# Mutating a nanobody against a phage DNA packaging protein

Target sequence: MVSLNETKAFLRIDSSHEDALITSFITSAEDIVESVLRYPLSDFLLDGGTLPELVKTTVWYVVSQFYEFRENVDIRKLTETASLLLTSYRRKEW

Starting nanobody: QVQLVESGGGLVQAEGSLRLSCLVSGDVFNVISMGWYRQAPGKQREFVARIRSSGRTDYADSVRGRFTISKDNSKKTLYLQMGSLQPEDTAVYYCRLIASRLYWGQGTQVTVSS

Backbone model:
């Protein structure tokens, strides 16, 4: 759902040597953001079939943390940060 | 201490089937998703399938319709049922867990002969 090429542009990566690694970080980041939103990412697609920019930017932020810190990333802290960034997009609970 | 242990790999003829298992040992909290990746000799690791805590699944196009991911929370085990296996499915298969950290298993070899 989130583009490899756009993600590489956000990270300022010009080569293809790590494409599979970055793709795996994208799939992991999408799972984390989806867990924060509590609904499938496809539910947030705009009429043009694109995610809202804040949602995409949050995915890119999470990917950047995986890329920078690898196995040392604290996913609990990432989830808290993503939750704060996406407050307007989270569906309310009773 | 969290560990992922894959099993169920082996040698199988084309059009055969295998079921891979991934046992999660240790105390794991806040599971977000689990998945399977694979790496063939000389290639980069690639996505195969994932299952989220909600139960929603995704598959790579190359395995859609042939592979089924599932989990048994009571056994803390992730499964990959692989059917209609072809030689191009030959790879080391890795289990992945997203929870408090990103965890990977050590891999299990799947070899499909023609």
């Amino acid at each position: 759902m989130v583009s490899l090429n756009e993600t590489k542009a956000f990270l300022r990566i010009d080569s293809s040597h790590e494409d599979a690694l970055i793709t795996s970080f994208i799939t992991s980041a999408e799972d984390i953001v989806e867990s924060v939103l509590r609904y499938p990412l496809s539910d947030f697609l705009l009429d043009g079939g694109t995610l809202p920019e804040l949602v995409k930017t949050t995915v890119w932020y999470v990917v950047s943390q995986f890329y920078e810190f690898r196995e040392n990333v604290d996913i609990r802290k990432l989830t808290e940060t993503a939750s704060l960034l996406l407050t307007s997009y989270r569906r309310k609970e009773w | 201490q969290v560990q992922l242990v894959e099993s169920g790999g082996g040698l199988v003829q084309a059009e055969g089937s295998l079921r891979l298992s991934c046992l999660v040992s240790g105390d794991v909290f806040n599971v977000i998703s689990m998945g399977w990746y694979r790496q063939a000799p000389g290639k980069q690791r690639e996505f195969v399938a994932r299952i989220r805590s909600s139960g929603r699944t995704d598959y790579a196009d190359s395995v859609r319709g042939r592979f089924t991911i599932s989990k048994d929370n009571s056994k803390k085990t992730l499964y990959l049922q692989m059917g209609s296996l072809q030689p191009e499915d030959t790879a080391v298969y890795y289990c992945r867990l997203i929870a408090s950290r990103l965890y990977w298993g050590q891999g299990t070899q799947v070899t499909v002969s023609s």

Our target was a bacteriophage QLRG family DNA packaging protein from Clostridia, or possibly one domain of it. Every structure and binding effect I describe was predicted by computer, and none was measured at the bench. Residues are numbered sequentially along each chain, without an antibody numbering scheme.

Let me walk you around the site. A target helix presented Ser24, Thr27, Ser28 and Ile32 alongside the acidic Glu30, Asp31 and Glu34, with hydrophobic Phe25, Phe66 and Ile75 nearby. The nanobody met the acids with arginines from CDR2 and CDR3, while CDR3 also reached the hydrophobic residues. CDR1 lay against the helix, as did Tyr37 and Gln44 of the framework.

A script chose the mutations. Each mutant was built from the best design so far, which I'll call the baseline, and was compared with it.

## I98M

With I98M in place, the binder was predicted to underperform the baseline by a wide margin. Ile98 in CDR3 had rested against the target's Ser28 and Ile32, and with methionine the complex could not be modelled reliably. Methionine is also hydrophobic, but longer and more flexible, so the space may have been too shallow for it. Ile98 stayed.

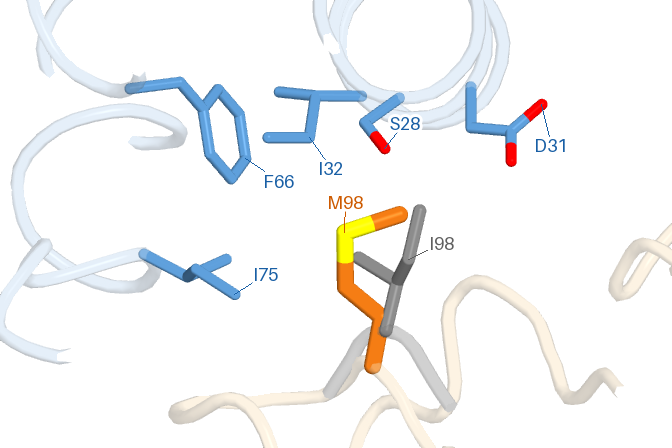
I98M beside target Ser28, Asp31, Ile32, Phe66 and Ile75, with the old side chain in gray, the new one in orange and target residues in blue. Each close-up shows one of several predicted models, with close polar atoms joined by dashes; a bond that most other predictions lack is treated as absent in the text.

## R96Y

Predicted binding after R96Y was far worse than the baseline's. Arg96 in CDR3 had made a hydrogen bond to target Ser28 and a salt bridge to Asp31. The tyrosine mutant had no dependable placement on the target. A long, rigid aromatic side chain may have fitted poorly where arginine could bend, and the mutation was dropped.

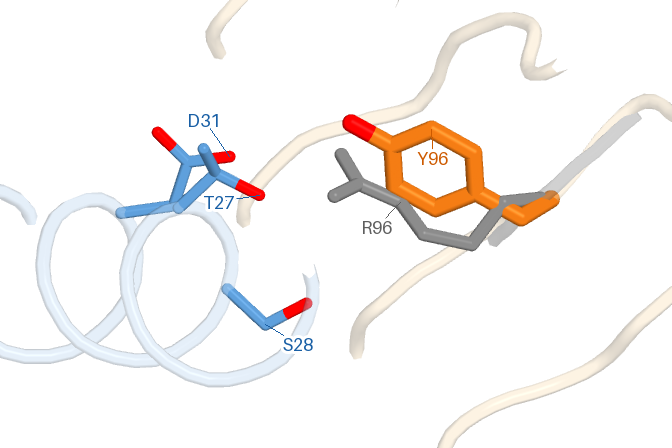
R96Y overlaid on the earlier design's pose, near target Thr27, Ser28 and Asp31.

## R101T

Here was the prediction for R101T: binding was sharply down. Arg101 in CDR3 had only brushed the target's Glu71, Asn72, Val73 and Ile75, yet with threonine the binding geometry became uncertain. Such faint contacts don't explain so large a loss. Arg101 remained.

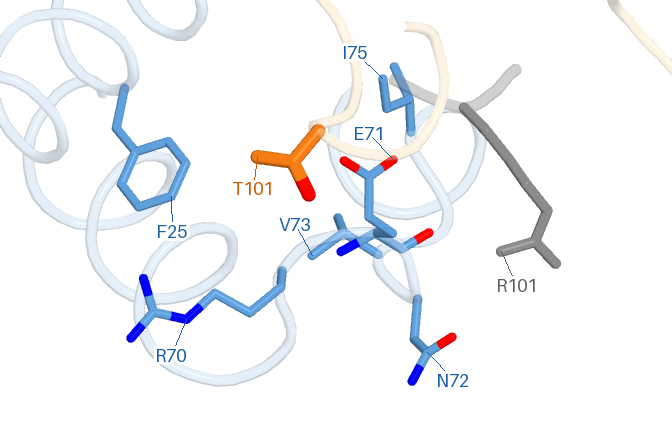
R101T overlaid on the earlier design's pose, near target Glu71, Asn72, Val73 and Ile75.

## R50Y

The predicted effect of R50Y was much weaker binding. Look at what Arg50 in CDR2 had been doing: it formed salt bridges with target Glu30 and Asp31, lay against Thr27 and Asp31, and hydrogen-bonded to the Thr27 backbone. Tyrosine yielded no trustworthy complex, plausibly because a neutral ring cannot balance those acids. The baseline stood.

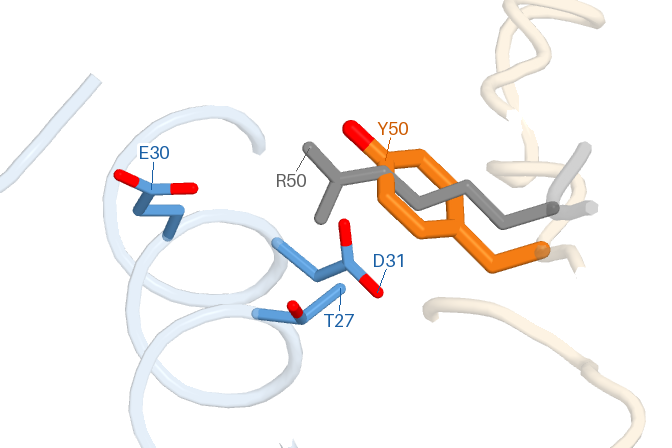
R50Y with target Thr27, Glu30 and Asp31.

## I98V

With I98V in place, the binder was predicted to outperform the baseline substantially. Valine, just one carbon smaller, kept the contacts with target Ser28 and Ile32. Around it, things shifted. Binder Leu102 gained contact with target Phe25 and Val73. Binder Ile32 left target Ser35, Arg52 stopped pressing against Glu34, and Arg96 lost its salt bridge to Asp31.

Set beside methionine, this suggests that a compact side chain let CDR3 settle more snugly against the hydrophobic patch. The Val98 mutant became the baseline.

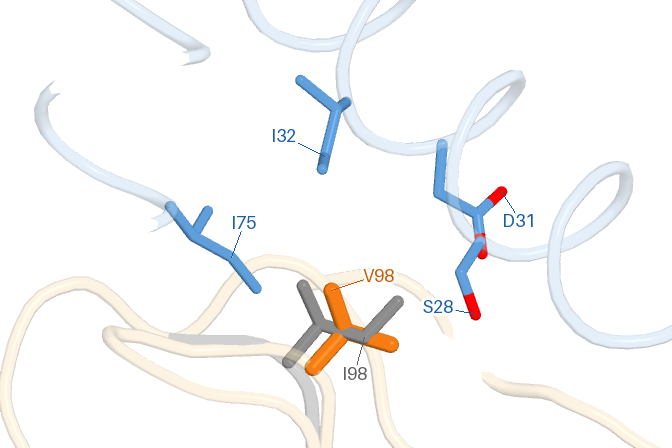
I98V with target Ser28, Asp31, Ile32 and Ile75.

## D58S

Computed binding after D58S was better than the baseline's. Neither aspartate nor serine at this CDR2 position made lasting contact with the target, and nearby Arg50 actually lost its hydrogen bond to the target's Thr27 backbone. So the contacts don't account for the gain. One possibility is that removing a negative charge eased the approach to an acidic surface. Ser58 was carried forward.

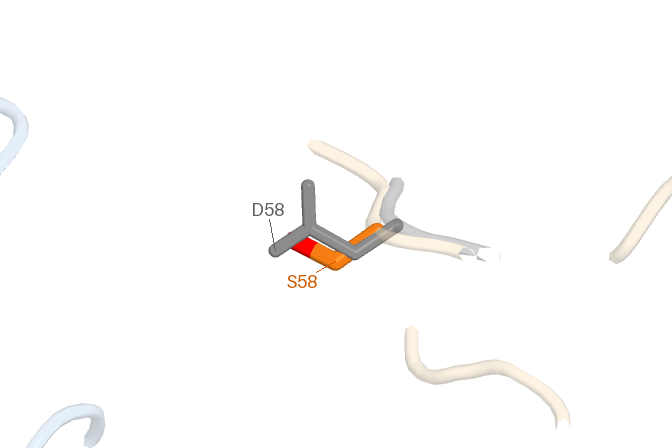
D58S, with no target residue close enough to be drawn.

## R56G

For R56G, the prediction was that binding fell steeply. Arg56 in CDR2 had formed a salt bridge with target Glu34 and leaned on Pro40. Glycine, having no side chain, did neither. Arg50 recovered its hydrogen bond to the Thr27 backbone, but that apparently could not make up for the missing charge and surface contact. Arg56 was retained.

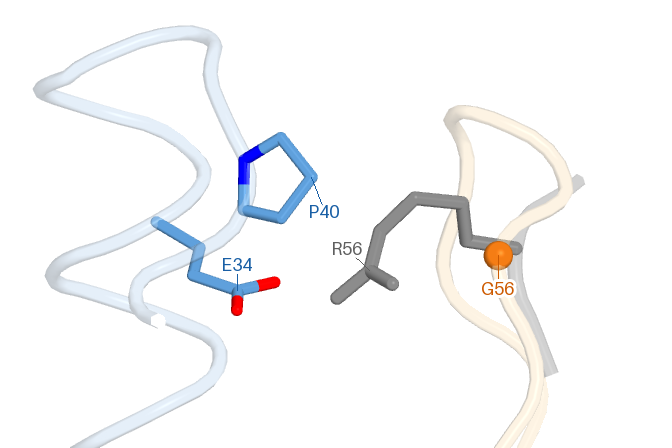
R56G with target Glu34 and Pro40.

## S100T and L102I

The expected effect of S100T together with L102I was far weaker binding. In CDR3, Ser100 had made a backbone-to-backbone hydrogen bond with target Ile75, and Leu102 had nestled among Phe25, Phe66, Val73 and Ile75. The mutant could not be positioned with confidence.

These look like mild swaps, but both put a branch right beside the backbone, which could have disturbed the loop's shape or fit. We can't say which mattered more, and neither was kept.

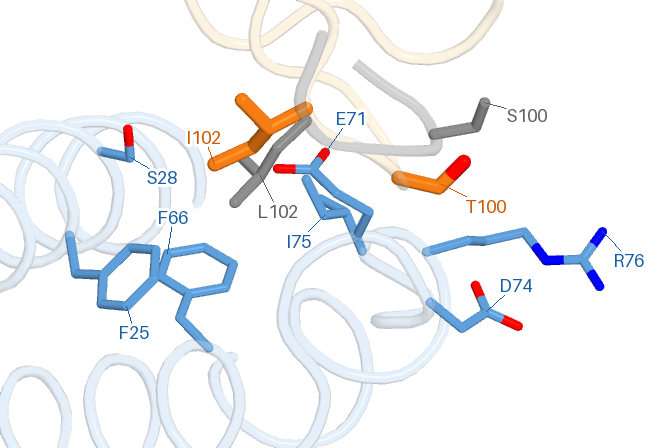
S100T and L102I overlaid on the earlier design's pose, near target Phe25, Phe66, Ile75 and Arg76.

## R50I

With R50I in place, the binder was predicted to fall far short of the baseline. Arg50 had still been bridging target Glu30 and Asp31 and touching Thr27, and isoleucine left no reliable model of the complex. Now an aromatic and an aliphatic replacement had both fared badly, which points to a need for arginine's charge and reach. The baseline was unchanged.

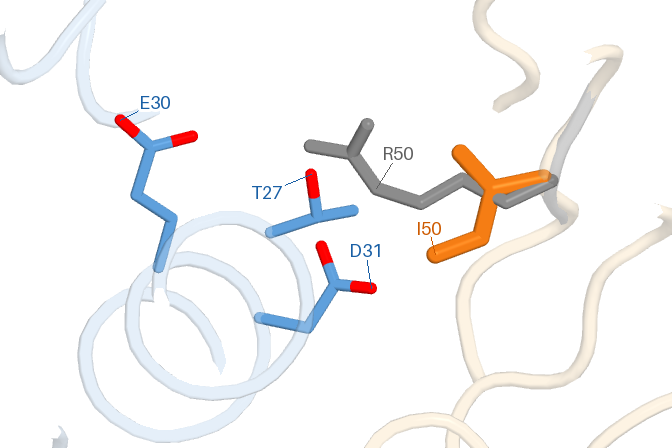
R50I overlaid on the earlier design's pose, near target Thr27, Glu30 and Asp31.

## N30Q and R96H

Modelled binding after N30Q and R96H was better than the baseline's. In CDR1, Gln30 only grazed target Arg76, as Asn30 had, although neighbouring Phe29 now rested against that arginine. In CDR3, Arg96's hydrogen bond to target Ser28 gave way to a light touch from histidine. Binder Arg101 lost its contact with target Val73, including a hydrogen bond to that residue's backbone, and Leu102 also left Val73.

With so much lost, the contacts offer no clear explanation, and this mutant alone could not separate the mutations. Both entered the baseline.

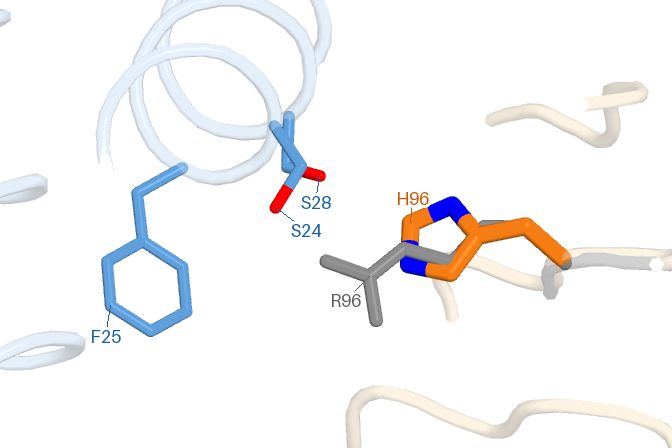
R96H with target Ser24, Phe25 and Ser28.

## Q30N

The prediction for Q30N was that binding stayed about flat. Restoring asparagine removed this residue's faint contact with target Arg76. Binder Phe29 also came away from Arg76, while Arg52 regained close contact with Glu34.

Notice what this isolates: His96 did about as well with either residue at position 30, so the previous gain probably came from R96H. Perhaps histidine, shorter than arginine or tyrosine, fitted more easily beside target Ser28. The baseline kept Gln30.

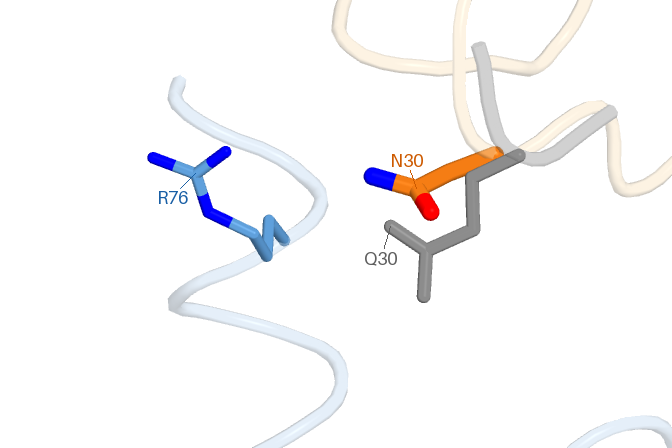
Q30N with target Arg76.

## I32V and L102Q

The computed effect of I32V with L102Q was considerably weaker binding. In CDR1, the binder's Val32 still touched the target's Asp31 and Ile32, as its isoleucine had. Gln102 gained a hydrogen bond to target Ser28 and stayed against Phe66, but lost leucine's contacts with Phe25 and Ile75.

A polar amide in a hydrophobic patch is the natural suspect, though the valine may have contributed too. Both mutations were discarded.

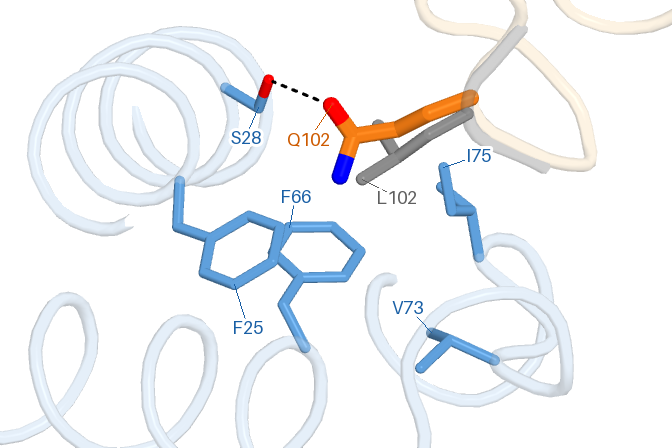
L102Q with target Phe25, Ser28, Phe66, Val73 and Ile75.

## R52S

With R52S in place, the binder was predicted to do much worse than the baseline. Arg52 in CDR2 had formed salt bridges with target Asp31 and Glu34, whereas serine made no persistent contact. Short and neutral, it presumably left those acids less well compensated. Arg52 stayed.

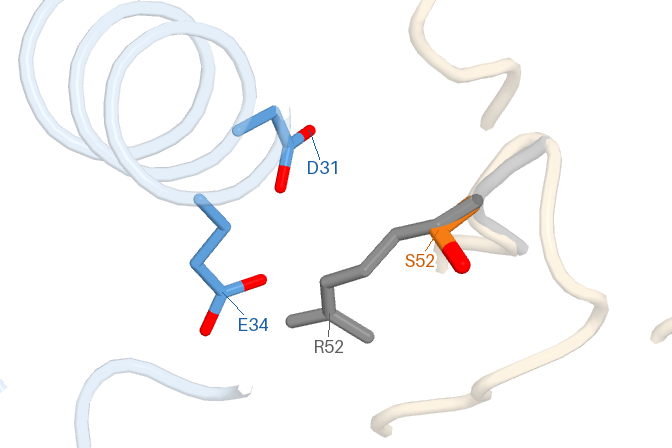
R52S with target Asp31 and Glu34.

## R52Q and R101P

Predicted binding after R52Q and R101P was far worse than the baseline's, and no convincing complex emerged. Glutamine is longer than serine, but it too lacks the charge for Arg52's salt bridges to target Asp31 and Glu34. Proline replaced an arginine that only skimmed the target's Glu71 to Ile75 stretch, and it may have constrained the CDR3 backbone. Either could have been responsible, since both positions had already proved sensitive. Neither was adopted.

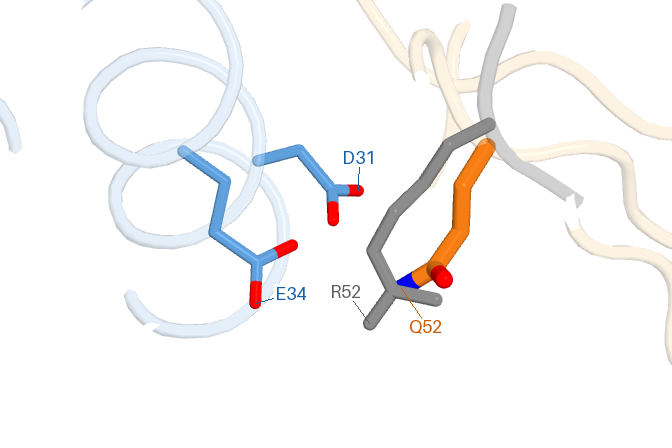
R52Q with target Asp31 and Glu34.

## S33R and S100R

For S33R with S100R, the prediction had binding down heavily. Ser33 in CDR1 had sat against target Asp31 and hydrogen-bonded to it, while Ser100 had held the backbone link to Ile75. With both replaced, the binder's placement was unresolved.

You might expect an acidic site to welcome more arginines. But these may have lacked room, and Arg100 could have been repelled by target Arg76. The effects can't be separated, and both serines remained.

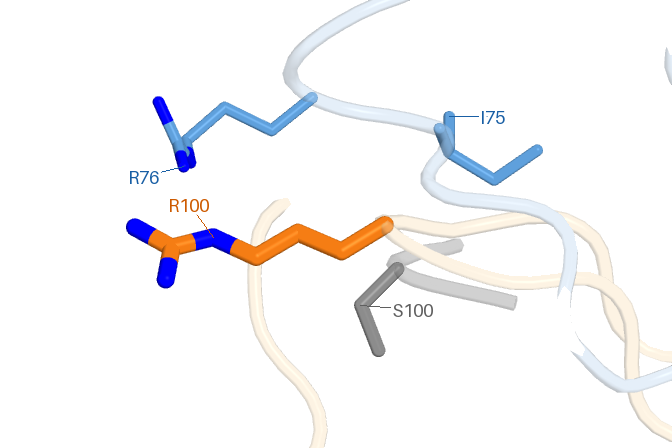
S100R with target Ile75 and Arg76.

## H96Y and R101Y

The predicted effect of H96Y plus R101Y was much weaker binding. Tyr96 only brushed target Thr27 and Ser28, little more than histidine had done. Tyr101 lay against Asn72, Val73 and Asp74, more firmly than arginine had. Meanwhile, binder Arg50 lost its salt bridge to Glu30, Val98 left Ser28, and Leu102 left Ile75.

The new contacts seem to have come at the expense of the central ones, although neither tyrosine can be blamed alone. The baseline held.

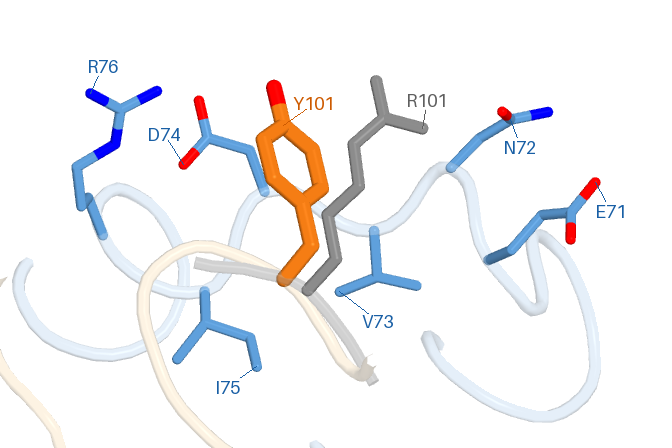
R101Y with target Glu71, Asn72, Val73, Asp74, Ile75 and Arg76.

## The overall best design

The best design carried N30Q, D58S, R96H and I98V. It was predicted to bind far better than the starting nanobody, with a confidently modelled interface.

Final sequence: QVQLVESGGGLVQAEGSLRLSCLVSGDVFQVISMGWYRQAPGKQREFVARIRSSGRTSYADSVRGRFTISKDNSKKTLYLQMGSLQPEDTAVYYCHLVASRLYWGQGTQVTVSS

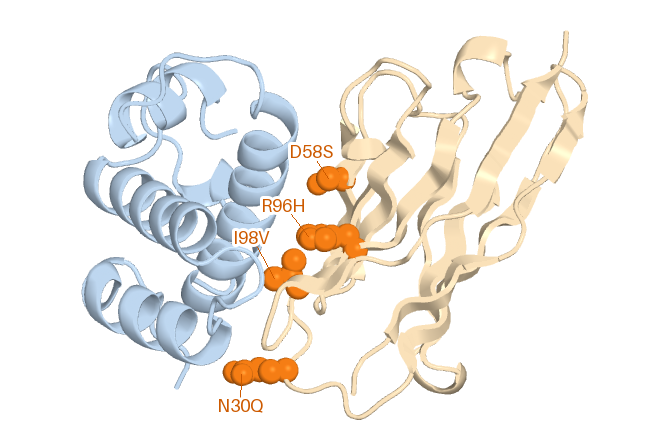
The whole final complex, with the target in pale blue, the binder in pale orange and side chains that differ from the start as orange spheres.

## What this target wants from a binder

First, the predictions favored arginine at binder positions 50, 52 and 56, facing target Glu30, Asp31 and Glu34. Every neutral replacement tried there fared much worse.

Second, they favored a close-fitting CDR3: compact valine at 98 against target Ser28 and Ile32, histidine at 96, and leucine at 102 against Phe25, Phe66 and Ile75. Arg101 was preferred despite its light contacts.

Third, the best model kept small serines at 33 and 100, hydrogen-bonding to target Asp31 and the Ile75 backbone, and binder Ile32 against the helix, though these were only changed in paired mutants. Framework Tyr37 and Gln44, touching target Ser24 and Ala20, went untested. At the edges, serine was favored over aspartate at 58, and either amide served at 30.

Finally, the predictions argued against methionine at 98 and tyrosine at 96. More tentatively, they disfavored enlarging Ser33 or Ser100, or making position 102 polar or branched beside the backbone. They did not reward new contacts that came at the cost of the salt bridges or the hydrophobic fit.